# Editing a minibinder against an ArsR family regulator

Target, an ArsR family transcriptional regulator from Thermoprotei: MRRPVPIEALIMDLIRDKGDMWFNDLMQALRAWYPDVTEKEVLMALMRLELSRLIIVQKVVRKDGATYHIRVVKD

Starting binder, 79 residues: DSEFESFIKDFAAFYKVKAGEEKGPVTTRVKKRIFVEYFEEEDPDGRVFDSLLGRREKKGLTWPELFAKVMARVDKILN

The predicted pose of the binder on its target:
Amino acid sequence: MRRPVPIEALIMDLIRDKGDMWFNDLMQALRAWYPDVTEKEVLMALMRLELSRLIIVQKVVRKDGATYHIRVVKD
Amino acid sequence: DSEFESFIKDFAAFYKVKAGEEKGPVTTRVKKRIFVEYFEEEDPDGRVFDSLLGRREKKGLTWPELFAKVMARVDKILN
């Protein structure tokens, strides 16, 4: 059987609790549920959530490269 | 950008088929579903997705904004 809880639902639960998350922290939290989840699968899920206007994914440039910050869409 | 233009042509062809299979009206929600389906069905290695993600970020766009631009281009090609 595949994953009984869709990763979109897990993402929303995790981010809604904190309001925002960094991508690395999100990956670590998701891999606690599904150790084999890939970054690609998560980025695709984030795209689907952003297209539904539930989150905003923002690229953040740092000295060591770019990463993503994910926020819940607020009213 | 020749990469983006190639995607637009390929996606327009895919979209024409999928929209033609739709039994009801082709709403924005249906268009978004077809957009996601393209990456699931036609982009198994994720190369096109990665290219578009890079473009989105270089242009400072959200996915809904890039989607709207893509659909505007597709509509122009098909109409």
């Amino acid at each position: 059987m595949r994953r009984p809880v869709p990763i979109e639902a897990l993402i929303m639960d995790l981010i809604r609790d904190k309001g925002d998350m960094w991508f690395n922290d999100l990956m670590q939290a998701l891999r606690a549920w599904y150790p084999d989840v890939t970054e690609k699968e998560v980025l695709m899920a984030l795209m689907r959530l952003e297209l539904s206007r539930l989150i905003i994914v923002q690229k953040v440039v740092r000295k060591d490269g770019a990463t993503y910050h994910i926020r819940v869409v607020k009213d | 950008d020749s990469e983006f233009e190639s995607f637009i042509k390929d996606f327009a062809a895919f979209y024409k088929v999928k929209a033609g299979e739709e039994k009801g009206p082709v709403t924005t929600r249906v268009k978004k579903r077809i957009f996601v389906e393209y990456f699931e069905e036609e982009d198994p290695d994720g190369r096109v997705f990665d290219s578009l993600l890079g473009r989105r970020e270089k242009k400072g766009l959200t996915w809904p904004e890039l989607f709207a631009k893509v659909m505007a281009r597709v509509d122009k090609i098909l109409n």

Every structure and binding outcome described here was predicted by computation, and none was measured.

## The site

The target's helices offered a nonpolar patch of L43, M44, M47 and L51, accompanied by the charged K40, R48 and E50. Loop residue R53 and strand residues V57, K59 and Y68 completed the site.

From the binder's helix 2, K32 and F35 rested against target L51, F39 met M47, and V36 and E40 engaged R48. From helix 3, F49 lay across target K40, L43, M44 and M47, while D50, R56 and E57 formed salt bridges with target K40, E50 and K59, respectively. From helix 4, W63, P64 and F67 together covered target M47, E50 and L51.

Each design was built on and compared with the reference, meaning the best design so far. The starting binder was the first reference.

## E57D

Shortening binder E57 to aspartate was computed to be strongly unfavorable. The glutamate, in helix 3, had lain against target K59 and Y68, making a salt bridge to the first and a hydrogen bond to the second. Aspartate keeps the charge but has one less methylene, so lost reach may have mattered in this setting. The variant could not be placed reliably enough to check, and the edit was dropped.

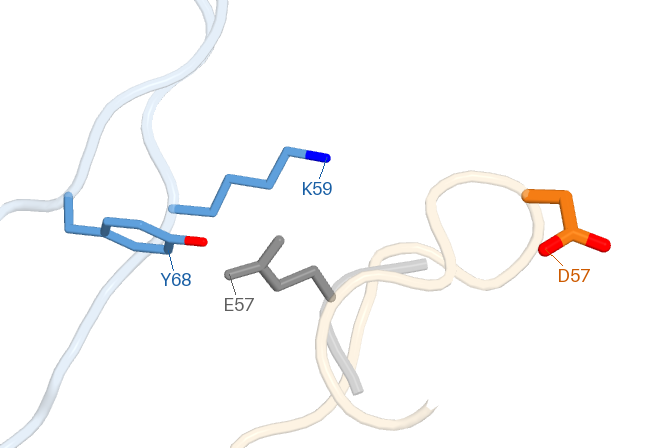
E57D overlaid on the reference pose, with the old side chain in gray, the new one in orange, and target K59 and Y68 in blue. Throughout, dashed lines are the polar contacts of just the one model drawn; a bond that most other predictions lack is treated as absent in the text.

## R56M + E57D

Pairing the same aspartate with methionine at binder position 56 ranked better, and both edits entered the reference. R56 had formed a salt bridge with target E50 and a hydrogen bond to the backbone of target V57, whereas M56 found no lasting partner. D57 kept the salt bridge to target K59 but let go of Y68, and binder W63 lost its packing against target E50.

Since E57D alone had fared badly, R56M made the difference here. The contacts, which showed only losses, did not explain why.

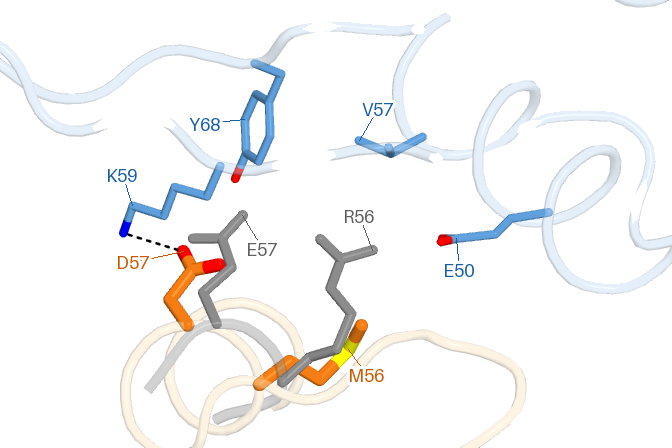
R56M + E57D with target E50, V57, K59 and Y68.

## F35R

With arginine replacing F35 in helix 2, the design was much less likely to bind, by the model. The phenyl ring had been one of several binder side chains gathered around target L51. No dependable pose emerged, but a leucine offers nothing to compensate for burying a charge, which probably counted against arginine. F35 stayed.

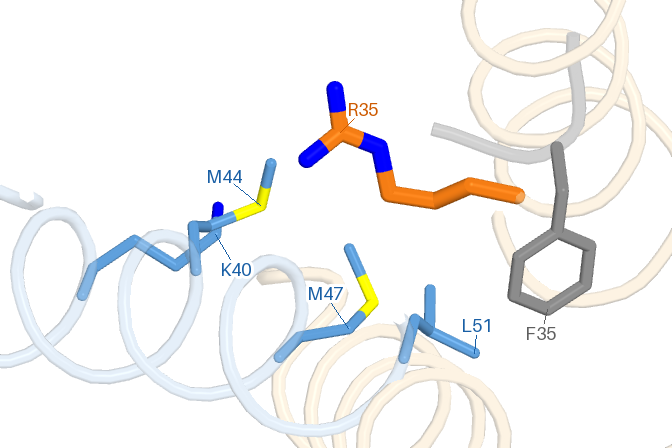
F35R laid onto the reference pose, near target K40, M44, M47 and L51.

## V36D + F49D

Aspartates at binder positions 36 and 49 were predicted to destabilize the complex severely. V36 had leaned on target R48, and F49 had spanned target K40, L43, M44 and M47. Although each acid had a basic residue nearby, the model found no convincing arrangement. Stripping nonpolar cover from the patch was a likely cost, though the two edits' shares could not be separated. Neither was kept.

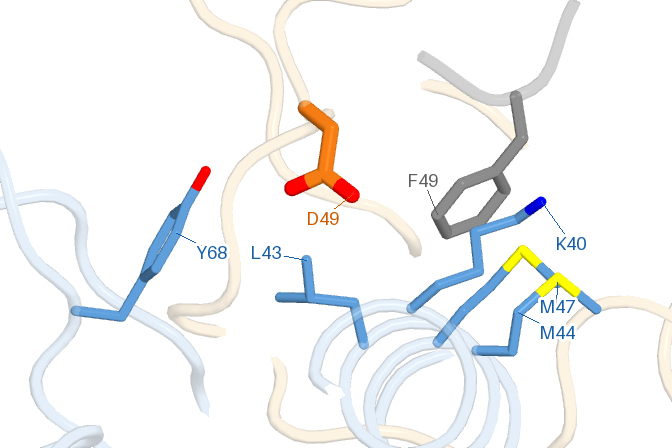
F49D on the reference pose, among target K40, L43, M44, M47 and Y68.

## F39D + E40Q

The calculation heavily disfavored this pair of edits in the binder's helix 2. In the reference, F39 touched target M44 and M47, and E40 paired with target R48. Aspartate is a poor partner for methionines, and glutamine can hydrogen-bond but cannot form a salt bridge. Either change could have contributed, and the variant's position was too uncertain to say more. The reference stood.

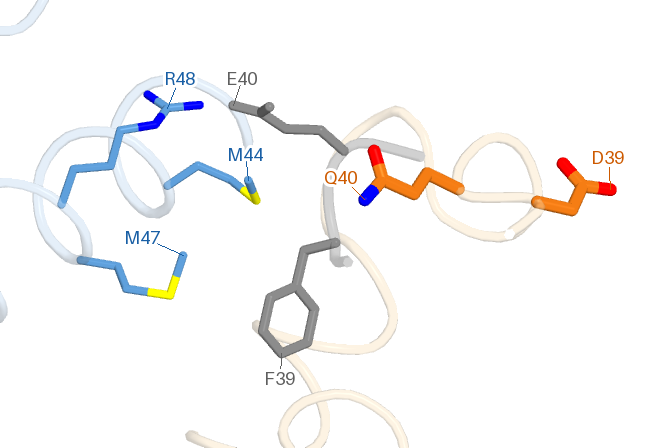
F39D + E40Q superimposed on the reference pose, with target M44, M47 and R48.

## F35A + F67Y

Changing binder F35 to alanine and F67 to tyrosine ranked far worse. The two rings had converged on target L51 from helices 2 and 4. Alanine presumably left a gap, while tyrosine added a hydroxyl that would need a polar partner if buried. With no trustworthy pose and neither edit tested alone, the cause remained open, and both phenylalanines were retained.

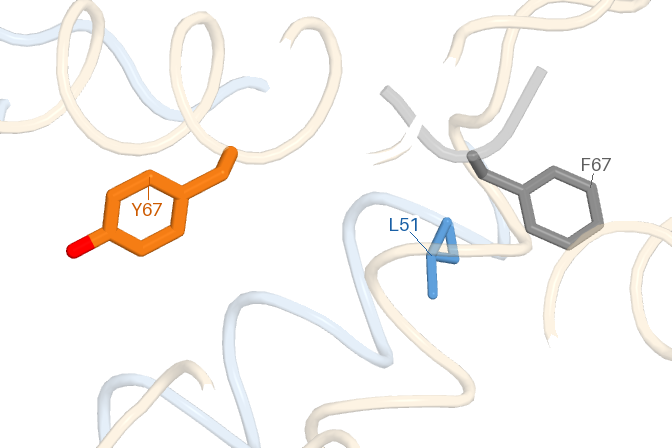
F67Y beside target L51, shown on the reference pose.

## D50M + K59L

Two edits in the binder's helix 3, D50M and K59L, were together predicted to stabilize the complex greatly. D50 had only grazed target K40 in the reference, whereas M50 settled against target L43. Binder position 59 had no persistent target contact as either lysine or leucine. Target K40 also changed partners, leaving binder F49 and gaining a backbone hydrogen bond with binder P44.

A reasonable reading was that methionine traded a marginal polar contact for wider coverage of the nonpolar patch. Leucine might also have helped the binder's own fold, so the credit belonged to the pair. Both were carried forward.

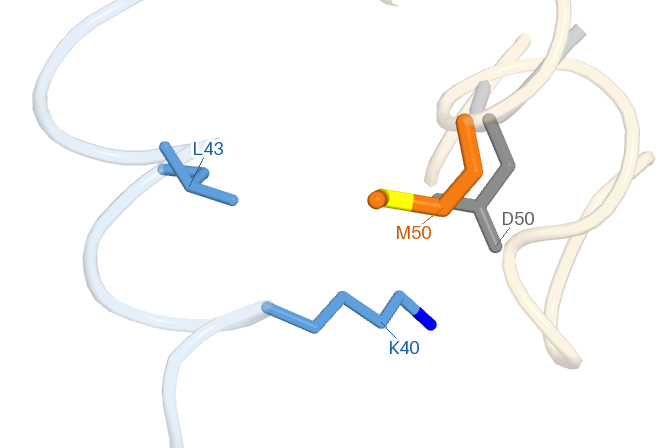
D50M with target K40 and L43.

## M50V + W63I

Valine at binder position 50 with isoleucine at 63 was computed to be highly unfavorable. M50 had reached target L43, and the broad ring of W63 in helix 4 had covered target M47 and L51. Both replacements were nonpolar but smaller and branched near the backbone, suggesting that reach and shape mattered at one or both positions. The new contacts could not be assigned with confidence, and the design was set aside.

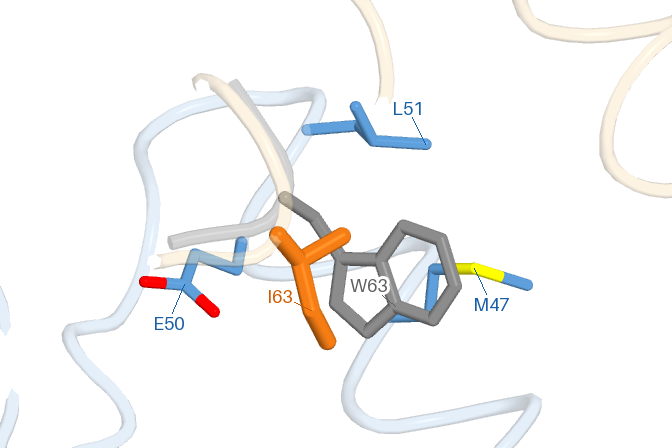
W63I with target M47, E50 and L51.

## F49H

By the model, histidine in place of binder F49 made binding far less likely. The phenylalanine had nestled among target L43, M44 and M47, and its replacement yielded no well-defined complex. This single edit isolated the position. Histidine is also a flat ring, but a smaller and more polar one, so aromatic character alone appeared insufficient. F49 was kept.

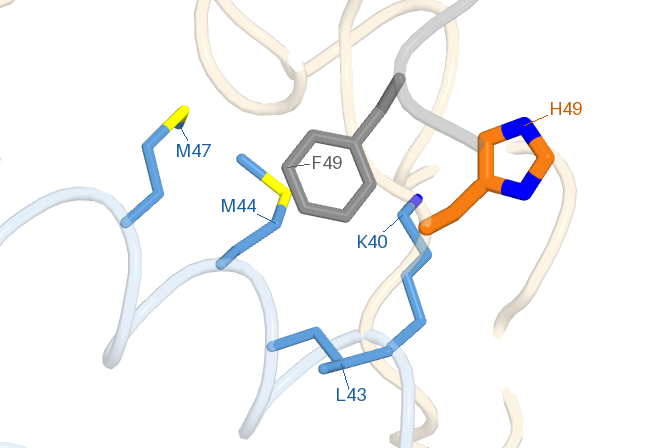
F49H placed on the reference pose, with target K40, L43, M44 and M47.

## F39V

Trimming binder F39 to valine ranked far below the reference. The ring had extended from helix 2 to target M47, and without it the binder had no reliable placement. Valine preserved the nonpolar character but may have been too short, and it also suits helices less well. The edit was discarded.

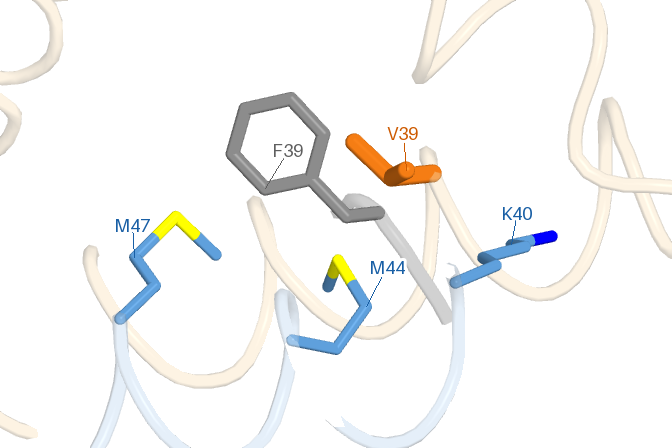
F39V with target K40, M44 and M47.

## F49R + F67I

The binder carrying F49R and F67I was strongly disfavored by the calculation. Its edits removed one ring from target L43, M44 and M47 and another from target L51, and no clear pose resulted. A charge in the nonpolar patch was a plausible cause, consistent with the histidine result at position 49, although F67I may have added to the loss. The reference was unchanged.

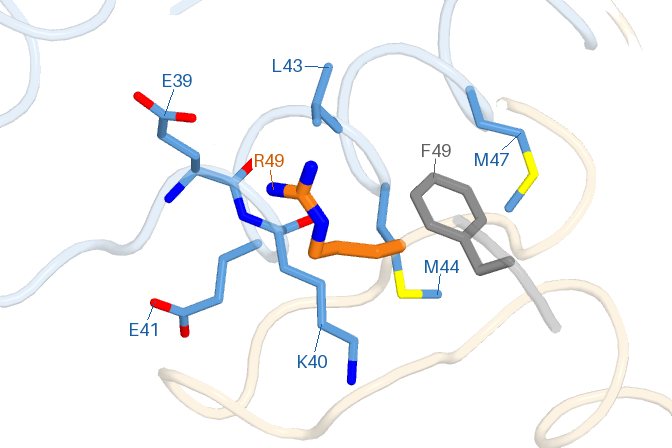
F49R overlaid on the reference pose, with target residues including K40, L43, M44 and M47.

## E65Q

Glutamine at binder position 65 ranked about level with the reference. Neither the old nor the new side chain held a contact with the target from this spot in helix 4, which probably explained why removing the charge mattered so little. The edit was not adopted.

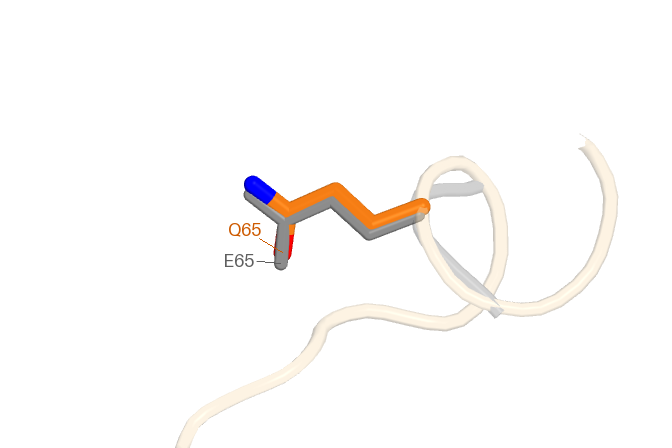
E65Q, with no target residue near enough to draw.

## D45W + T62N

Editing two binder loop residues, D45 to tryptophan and T62 to asparagine, was predicted to destabilize the complex sharply. D45 had brushed target K40, and T62 had rested on target E50. These modest contacts did not readily account for so large an effect, and the variant's pose was unresolved. Aspartate and threonine often cap the start of a helix, so a disturbed binder backbone was one possibility. Both edits were dropped.

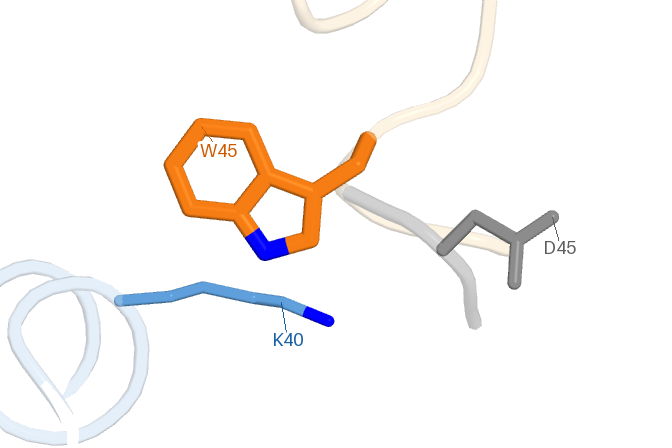
D45W near target K40, laid onto the reference pose.

## M56R

Returning binder position 56 to arginine was favored by the calculation, and this design became the reference. Where methionine had made no sustained contact, arginine restored the salt bridge to target E50 and the hydrogen bond to the backbone of target V57. Binder L53 gained packing against target Y68, as did binder W63 against target E50. Meanwhile, binder F39 and T62 lost their contacts with target M47 and E50, respectively.

The restored polar bonds offered a plausible reason for the gain. Yet the same R56 and D57 combination had ranked far worse when E57D was made alone. The only sequence difference was D50M + K59L, so the preference at position 56 evidently depended on the rest of helix 3.

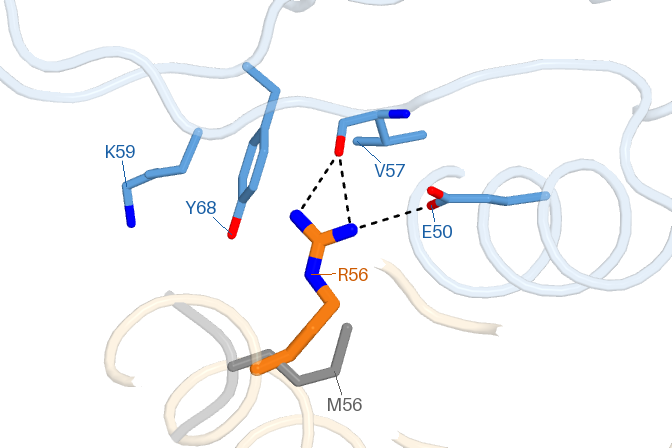
M56R with target E50, V57, K59 and Y68.

## F49M + W63R

Methionine at binder position 49 with arginine at 63 left the design far less likely to bind, by the model. F49 had covered target L43, M44 and M47, while W63 had covered target M47, E50 and L51. Methionine is nonpolar and arginine could in principle pair with target E50, but no credible complex formed in the prediction. The loss of one or both broad rings probably outweighed those features, and neither edit was kept.

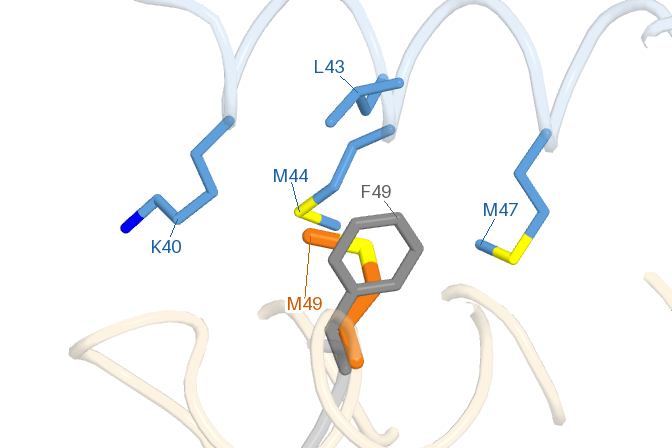
F49M on the reference pose, with target K40, L43, M44 and M47.

## E42N + V48I

Together, E42N in the binder's helix 2 and V48I in helix 3 were computed to be roughly neutral. Neither position engaged the target consistently before or after. The salt bridge from binder E40 to target R48 disappeared, hinting that it was dispensable in this setting. The reference remained as it was.

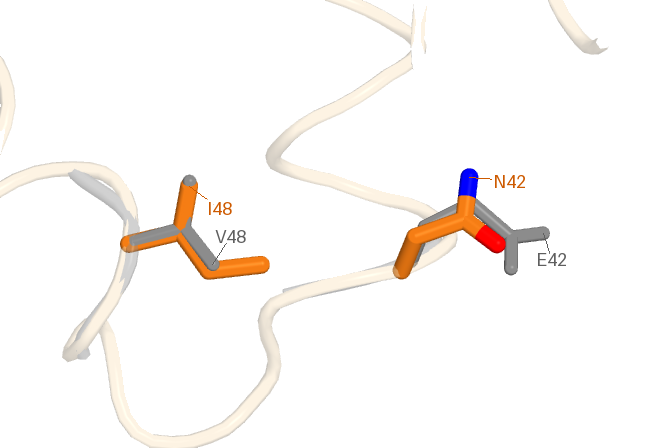
E42N + V48I, with no target residue within drawing range.

## L53Y

Tyrosine in place of binder L53 ranked worse and was not retained. From helix 3, it touched target L43 and Y68 just as leucine had. Binder F39 even gained a contact with target M44, and binder W63 a backbone hydrogen bond with target E50. The contacts therefore did not explain the decline, although the bulkier, more polar ring may have fitted less comfortably.

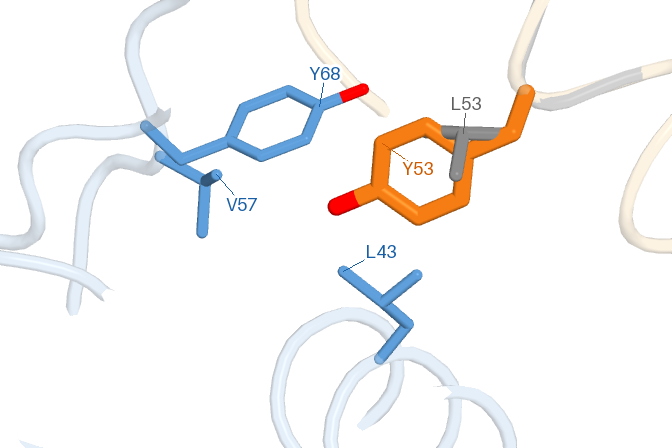
L53Y with target L43, V57 and Y68.

## The final design and what the target wants

The best design overall came from the M56R step: DSEFESFIKDFAAFYKVKAGEEKGPVTTRVKKRIFVEYFEEEDPDGRVFMSLLGRRDKLGLTWPELFAKVMARVDKILN

It differed from the start by D50M + E57D + K59L, ranked far better, and had a confidently predicted interface.

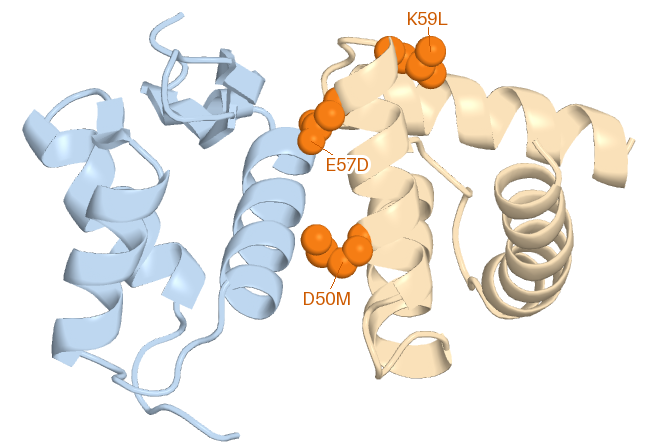
The final complex, with the target in pale blue, the binder in pale orange, and side chains that differ from the start as orange spheres.

The predictions favored broad nonpolar coverage of target L43, M44, M47 and L51. Single edits supported phenylalanine at binder positions 35, 39 and 49, even though F39 held no steady contact in the final complex. Support for binder M50, W63 and F67 came only from paired edits, but pointed likewise to long or aromatic nonpolar side chains. At binder position 53, leucine was preferred to tyrosine.

Around that patch, the calculation favored complementary polar groups, with binder R56 facing target E50 and the V57 backbone, and binder D57 facing target K59 and Y68. That pairing ranked well only alongside binder M50 and L59, so these residues were best judged as a set. Binder positions 42, 48 and 65, which did not engage the target, tolerated mild edits.

By these predictions, the changes to avoid were charged or polar side chains over the nonpolar patch, smaller replacements for the binder's aromatic rings, and the combined replacement of its loop residues D45 and T62.